# Side-chain chemistry of a minibinder against a PRC-barrel protein

A site that mixes aromatic and aliphatic side chains with charged ones poses a chemical problem: a binder must shield the nonpolar surface from water without burying an unpaired charge. The target here, a PRC-barrel domain-containing protein from Bacillales, presents such a site across strands, loops and a short stretch of helix. All structures below are computed, so every effect on binding is a prediction rather than a measurement.

Target sequence: MRTFSLLKGLPVFELKTGNKAGDICDLSISGTGKVQGLLLRKGALLKKTYIINIEDVASFGWDGVMIEDTSVLQAIPKHEDYTCETHNRLTGKMIMSREGERLGLLEDVYFKEELGTIVGYEMSDGFFSDVLEGKRVIKTDDPPAIGKDAIIVNVK

Starting binder sequence: SLADLSPDELKEALRDYKRWRDSGGSSGGSSSAARRLISLRLTDEELAALEEAVENRQPDKVAELEFAAMERNQ

Predicted starting complex, target first:
Amino acid sequence: MRTFSLLKGLPVFELKTGNKAGDICDLSISGTGKVQGLLLRKGALLKKTYIINIEDVASFGWDGVMIEDTSVLQAIPKHEDYTCETHNRLTGKMIMSREGERLGLLEDVYFKEELGTIVGYEMSDGFFSDVLEGKRVIKTDDPPAIGKDAIIVNVK
Amino acid sequence: SLADLSPDELKEALRDYKRWRDSGGSSGGSSSAARRLISLRLTDEELAALEEAVENRQPDKVAELEFAAMERNQ
């Protein structure tokens, strides 16, 4: 189980060279609630963003993410899914139950690193946005419906 | 998230949390990380599991323990 907050800012290293490939800046998330890949910023002066498909990550560590080499870096798709923070942003998006109850505002996602399956959401109520005291988590077994205006979840 | 902390930061936060708990909650010098631990209302078993996960450098276990504690508290 990983979160976006855990991965944000981690360096990515190549197993074949020992070189740093870049730093993780975001997640790519499908409309059906799958983490498709990690967004990586690479470069010295003019940084460029790439995607690493979740299946192409060799390992997730505490101090970095490992890939075989830079051959797994791909251009970001033009017809894009959602991200946590950079574009088509999910952080702060309203989460609703299938019964129409407002559950909160998205703060973080919990996912299984093997296939990128989202298993939980961390939320705030929007009134107390500092510290953990106002935050809740929802466990999910079913795919969400992620759209422009809301994330629809089955909370059973 | 606790998993945002380095292993050393998380060890420090755990040390501060235990000092706070052993003082009966009277310490006024708790770090923000230690306050996160207080808000989780960890059981003795959860605290031991968290300490083990940090010692073994298992960020996946840290995330699981935090998630479970937050879910339990609501």

The binder is a helical protein of 74 residues. Each mutant is made from the baseline, the best design up to that point, and is compared with it.

## A3S

Binder A3 lies in the N-terminal loop and has no assignable partners, because the starting design cannot be placed reliably on the target. With serine here, the mutant ranks about the same. The added hydroxyl leaves the placement unresolved, and alanine stays.

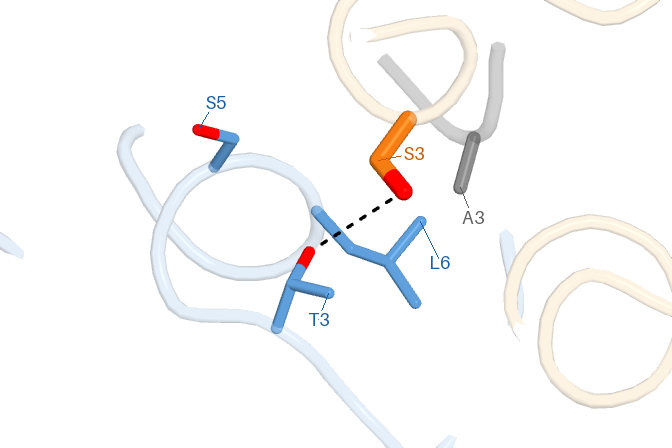
A3S near target T3, S5 and L6, with the old side chain in gray, the new one in orange and target residues in blue. Throughout, dashed lines are the polar contacts of just the one model drawn; only those that persist from model to model count as bonds in the text.

## L5I

Binder L5, in the same loop, also lacks defined contacts. Exchanging it for its isomer isoleucine leaves the ranking essentially unchanged. No dependable binding mode emerges, so the starting design remains the baseline.

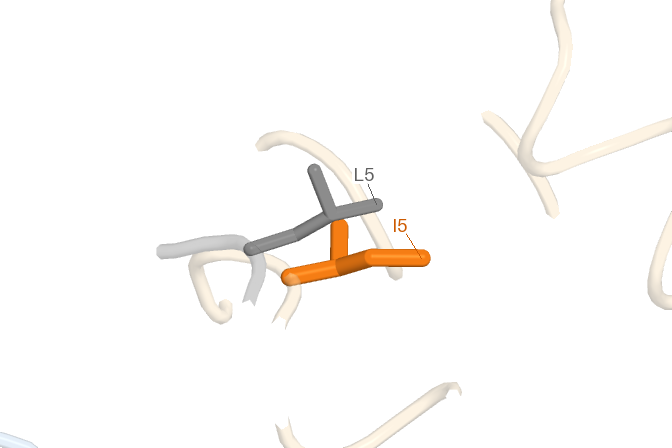
L5I, with no target residue close enough to draw.

## E66H and M70L

Two mutations in binder helix 4 replace an acid with histidine and a flexible methionine with leucine, at positions whose partners are still undefined. The calculation favors this mutant, and both mutations are carried forward.

The binder now adopts a defined pose, in which H66 hydrogen-bonds to target Y110 and L70 rests against target E122 and V137. A polar contact and a nonpolar one, about a helical turn apart, plausibly align the helix on the target's strands, although neither mutation can be credited alone.

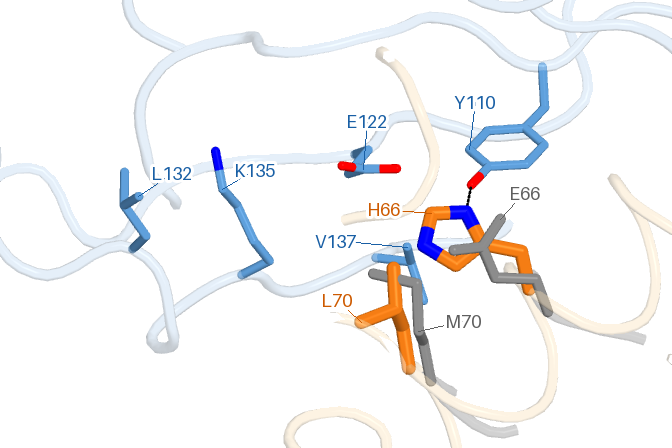
E66H and M70L with target Y110, E122, L132, K135 and V137.

## A63F

Binder A63, in helix 4, touches target M1. Enlarging it to phenylalanine makes the design rank worse, and alanine is retained. The mutant no longer docks convincingly, which suggests that a ring is too bulky where the helix approaches the target's N-terminus.

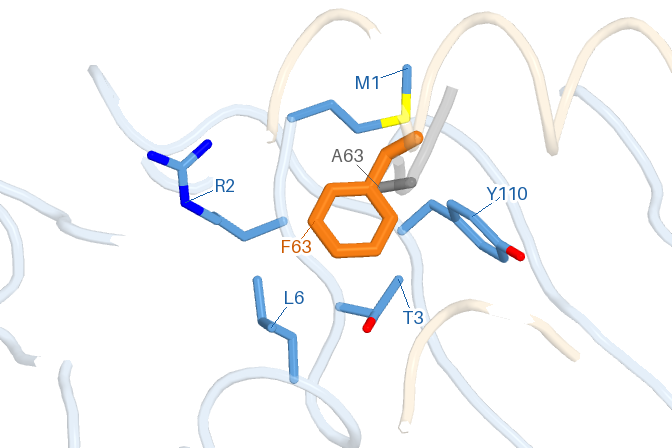
A63F with target M1, R2, T3, L6 and Y110.

## Q58R and E64I

Binder Q58, in the loop before helix 4, grazes target W62, while E64, within the helix, lies against target M1. With arginine and isoleucine in their respective places, the mutant ranks better and becomes the baseline.

R58 still only grazes W62, I64 still meets M1, and binder P59 loses contact with target R2. Isoleucine might suit methionine, or the more positive net charge might help, but the contacts offer no clear explanation.

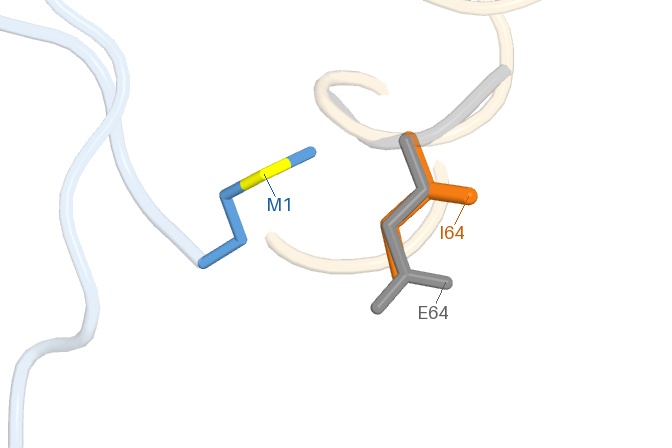
E64I beside target M1.

## A3F

In the docked baseline, binder A3 sits against target S5 and L6. Phenylalanine at this position is favored by the calculation and is kept.

The ring preserves both contacts and extends to target T3. Elsewhere, binder L10 gains contact with target W62 as binder R57 loses it. The larger side chain probably shields more of the target's N-terminal segment than a methyl group can.

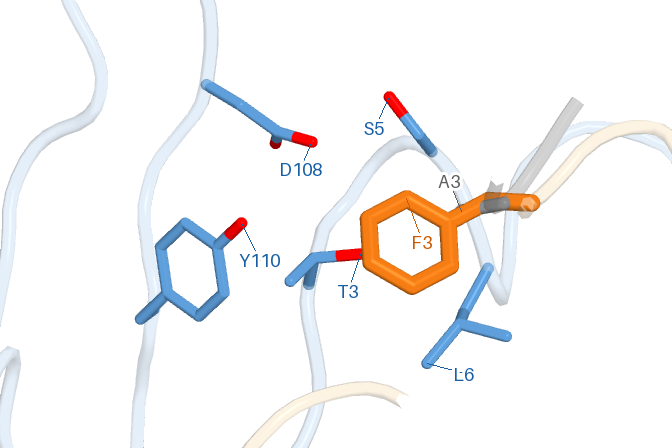
A3F with target T3, S5, L6, D108 and Y110.

## L5A

Binder L5 makes only glancing contact with target W62. Trimming it to alanine has no appreciable effect on the ranking, and the baseline keeps leucine. A5 has no persistent partner, and binder S39 parts from target L132. Neither lost contact appears to matter much.

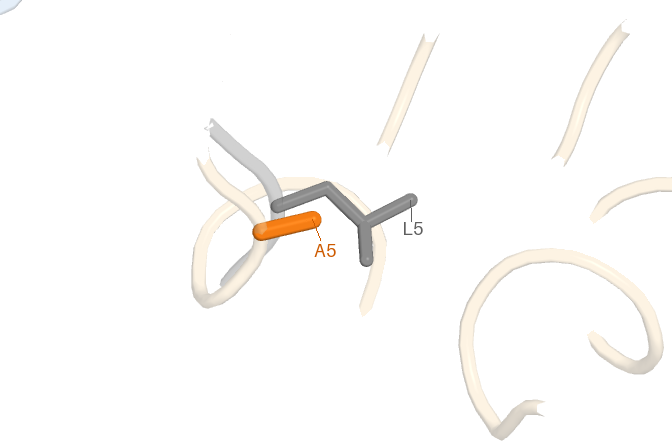
L5A, with no target residue within drawing distance.

## F67I

From helix 4, binder F67 lies across target Y110, G120, V137 and K139. The isoleucine mutant ranks worse and is set aside.

I67 no longer reaches G120, and the binder's C-terminal end loses contacts too: E71 with target V137, and Q74 with target R136. Since glycine has no side chain, it likely leaves a hollow that a long, flat ring fills better than a short, branched group.

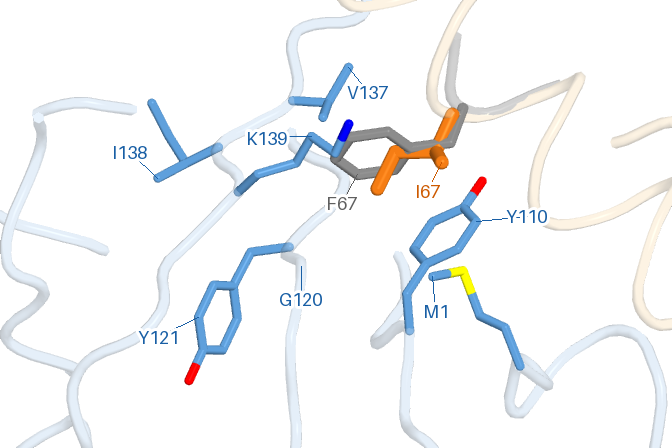
F67I with target M1, Y110, G120, Y121, V137, I138 and K139.

## L5F and A63R

This mutant puts phenylalanine at binder L5, which brushes target W62, and arginine at binder A63, which touches target M1. The calculation disfavors the pair, so neither is kept.

The binder shifts to a different pose, with F5 lacking a stable partner and R63 close to the like charge of target K135. Crowding at position 63 would agree with A63F, and repulsion may add to it, but the two mutations are not separated here.

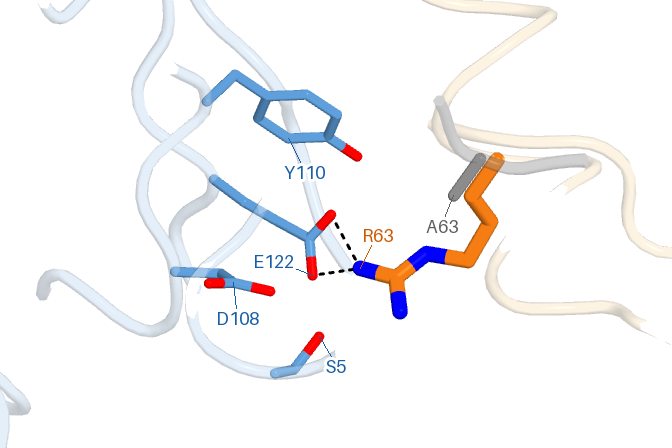
A63R with target S5, D108, Y110 and E122, the old binder being superposed on the new pose.

## S30I

Binder S30 belongs to a loop rich in glycine and serine and has no lasting contact with the target. Mutation to isoleucine yields a design that ranks better and takes over as the baseline. I30 finds no regular partner either, so the contacts do not explain the gain. An effect on the binder's own conformation is possible.

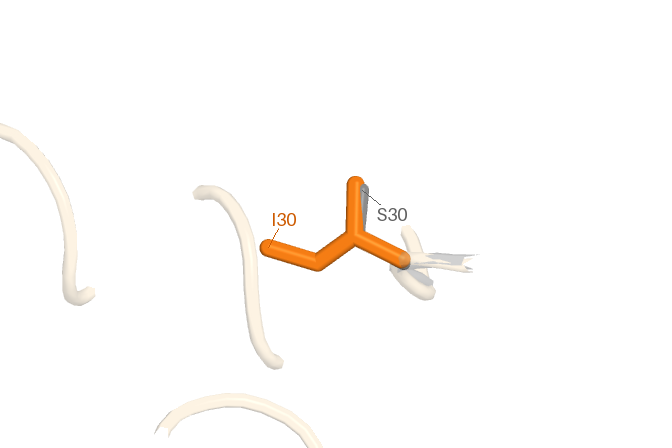
S30I, with no target residue near enough to show.

## S1D and L5T

In the binder's N-terminal loop, S1 lightly touches target S5, and L5 skims target W62. When they become aspartate and threonine respectively, the design ranks far worse, and the baseline stands.

Binder D1 lies near target E122, while T5 has no consistent contact. Repulsion between the carboxylates is the likelier cause, given that L5A is tolerated, although a cost from threonine cannot be excluded.

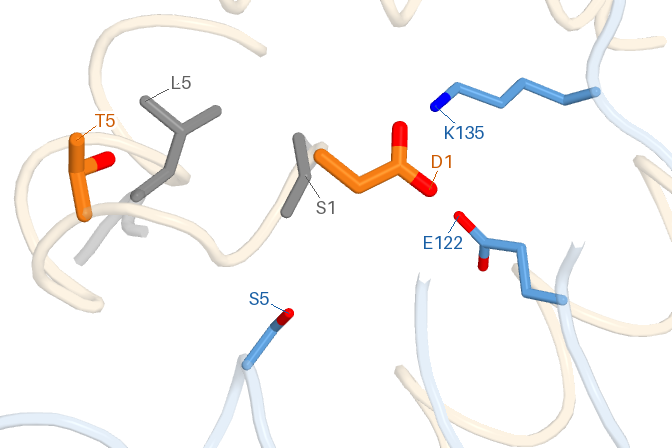
S1D and L5T with target S5, E122 and K135.

## E12A and I64E

Binder E12, in helix 1, has no regular target partner and becomes alanine. Binder I64, which contacts target M1, reverts to glutamate. This combination is favored, and both mutations enter the baseline.

A12 does not engage the target, E64 still lies against M1, and the salt bridge between binder E71 and target K139 disappears. These contacts do not account for the improvement. They do suggest that position 64 need not be hydrophobic, perhaps because the methylene groups of glutamate suffice to meet methionine.

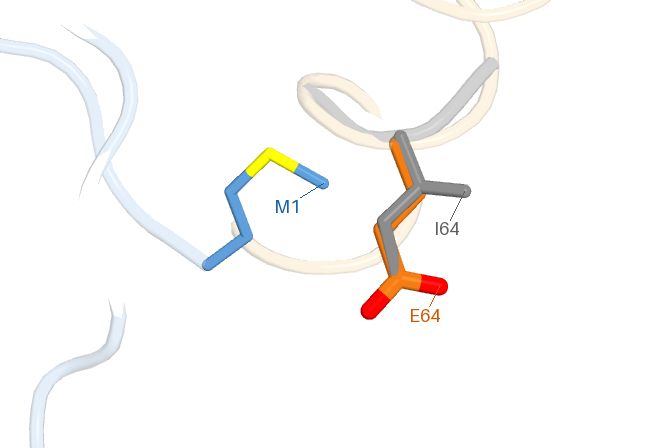
I64E beside target M1.

## F3R

Binder F3 now covers target T3, S5, L6 and Y110. An arginine in its place ranks about level with the baseline, which keeps phenylalanine.

R3 finds different partners, leaning on target F4, forming a salt bridge with E85 and hydrogen-bonding to the backbone of E107. Binder D4 pairs with target K8, and binder L2 and R57 gain contacts with target L6 and W62 as binder P59 and L10, respectively, lose them. The new polar interactions seem to compensate for the lost aromatic packing.

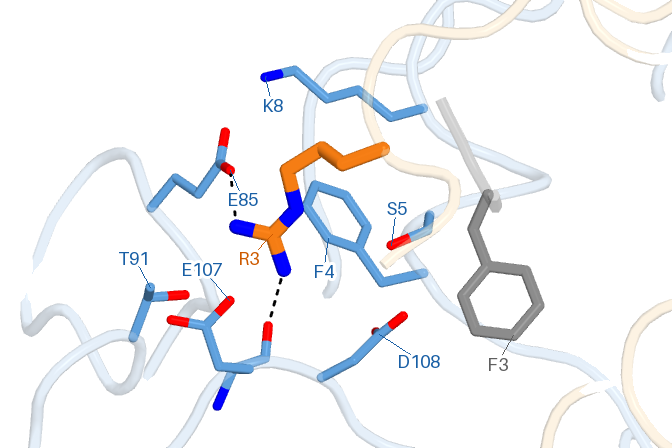
F3R with target F4, K8, E85, E107 and their neighbors, the old binder being superposed on the new pose.

## F3I

Isoleucine is a smaller, aliphatic substitute for the binder's F3 ring, which spans target T3, S5, L6 and Y110. The calculation strongly disfavors it, and it is dropped.

I3 holds the N-terminal contacts but misses Y110. Binder V54 also separates from target W62, and binder A63 from target M1, although binder E71 regains its salt bridge with target K139. Hydrophobicity alone appears insufficient, and the reach or shape of the ring may help seat the wider interface.

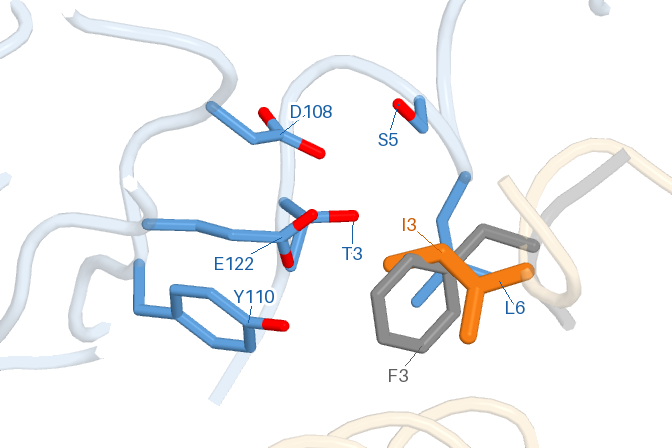
F3I with target T3, S5, L6, D108, Y110 and E122.

## F3T

Threonine brings a small, hydroxyl-bearing side chain to the place where binder F3 meets target T3, S5, L6 and Y110. This mutant ranks worse, so phenylalanine remains.

The new threonine touches target T3 and L6, hydrogen-bonds to the former and makes a backbone-to-backbone hydrogen bond with the latter. Contacts with target S5 and Y110 are gone. The hydrogen bonds may repay part of that loss, which would explain a milder penalty than that of the similarly branched isoleucine.

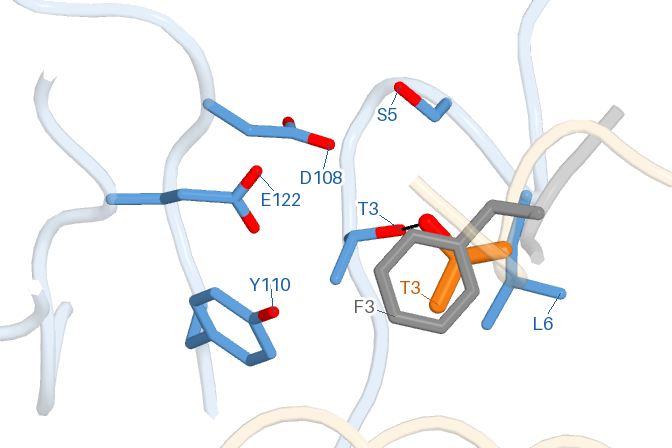
Binder mutation F3T with target T3, S5, L6, D108, Y110 and E122.

## P7M and F67M

Binder P7, in helix 1, rests on target W62, and binder F67 covers target Y110, G120, V137, I138 and K139. With methionine at both positions, the design ranks far worse, and neither mutation is adopted.

M7 maintains contact with W62. M67 picks up target M1 but gives up G120 and I138, while binder F3 loses target Y110 and binder E71 contacts target K139 through packing and a salt bridge. The loss of G120 echoes F67I and again suggests a need for the ring, though removing the backbone restraint of proline may also contribute.

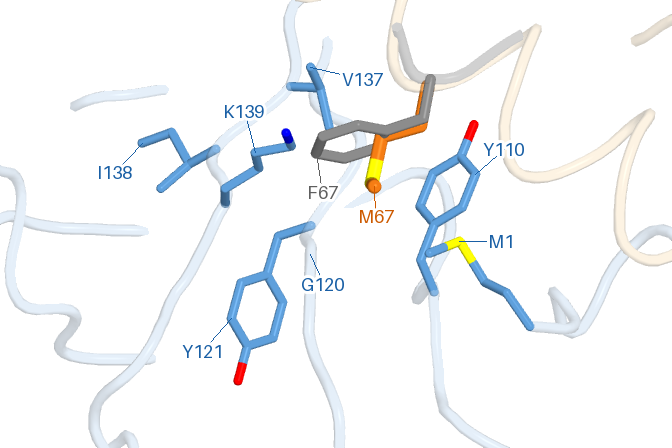
F67M with target M1, Y110, G120, Y121, V137, I138 and K139.

## The resulting design

The best design overall carries A3F, E12A, S30I, Q58R, E66H and M70L. It ranks far better than the start, and its interface is predicted with confidence.

Final binder sequence: SLFDLSPDELKAALRDYKRWRDSGGSSGGISSAARRLISLRLTDEELAALEEAVENRRPDKVAELHFAALERNQ

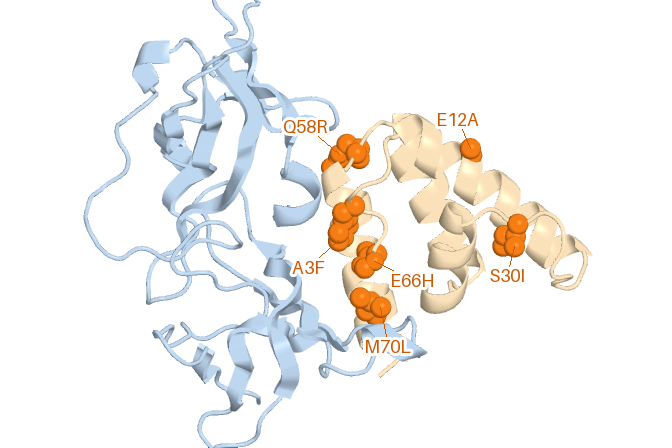
The final complex, with the target in pale blue, the binder in pale orange and side chains that differ from the start as orange spheres.

## What the predictions favor against this target

The modelled interface relies on helix 4 lying along the target's strands. The predictions favor an aromatic ring at binder position 67, over target G120 and its neighbors. Beside it, they favor H66 and L70 as a pair, supplying a hydrogen bond to target Y110 and nonpolar contact with V137. Position 63, against target M1, is best kept small, whereas position 64 accepts glutamate.

At binder position 3, phenylalanine is preferred to alanine, isoleucine and threonine, and it links the target's N-terminal segment to Y110. Arginine is a comparable alternative with different partners. Binder P7, L10, V54, P59 and V62 give target W62 a nonpolar surround, binder R57 pairs with target D63, and binder Q74 hydrogen-bonds to the backbone of target V137, though none of these is tested alone.

The calculations argue against bulk at position 63, β-branched residues at 3, loss of the ring at 67 and, less certainly, an acid near target E122. An extra salt bridge is no assurance of improvement, since the one between binder E71 and target K139 appears in strongly disfavored mutants. The predictions chiefly favor well-fitted rings at positions 3 and 67, supported by a helix that can approach the target closely.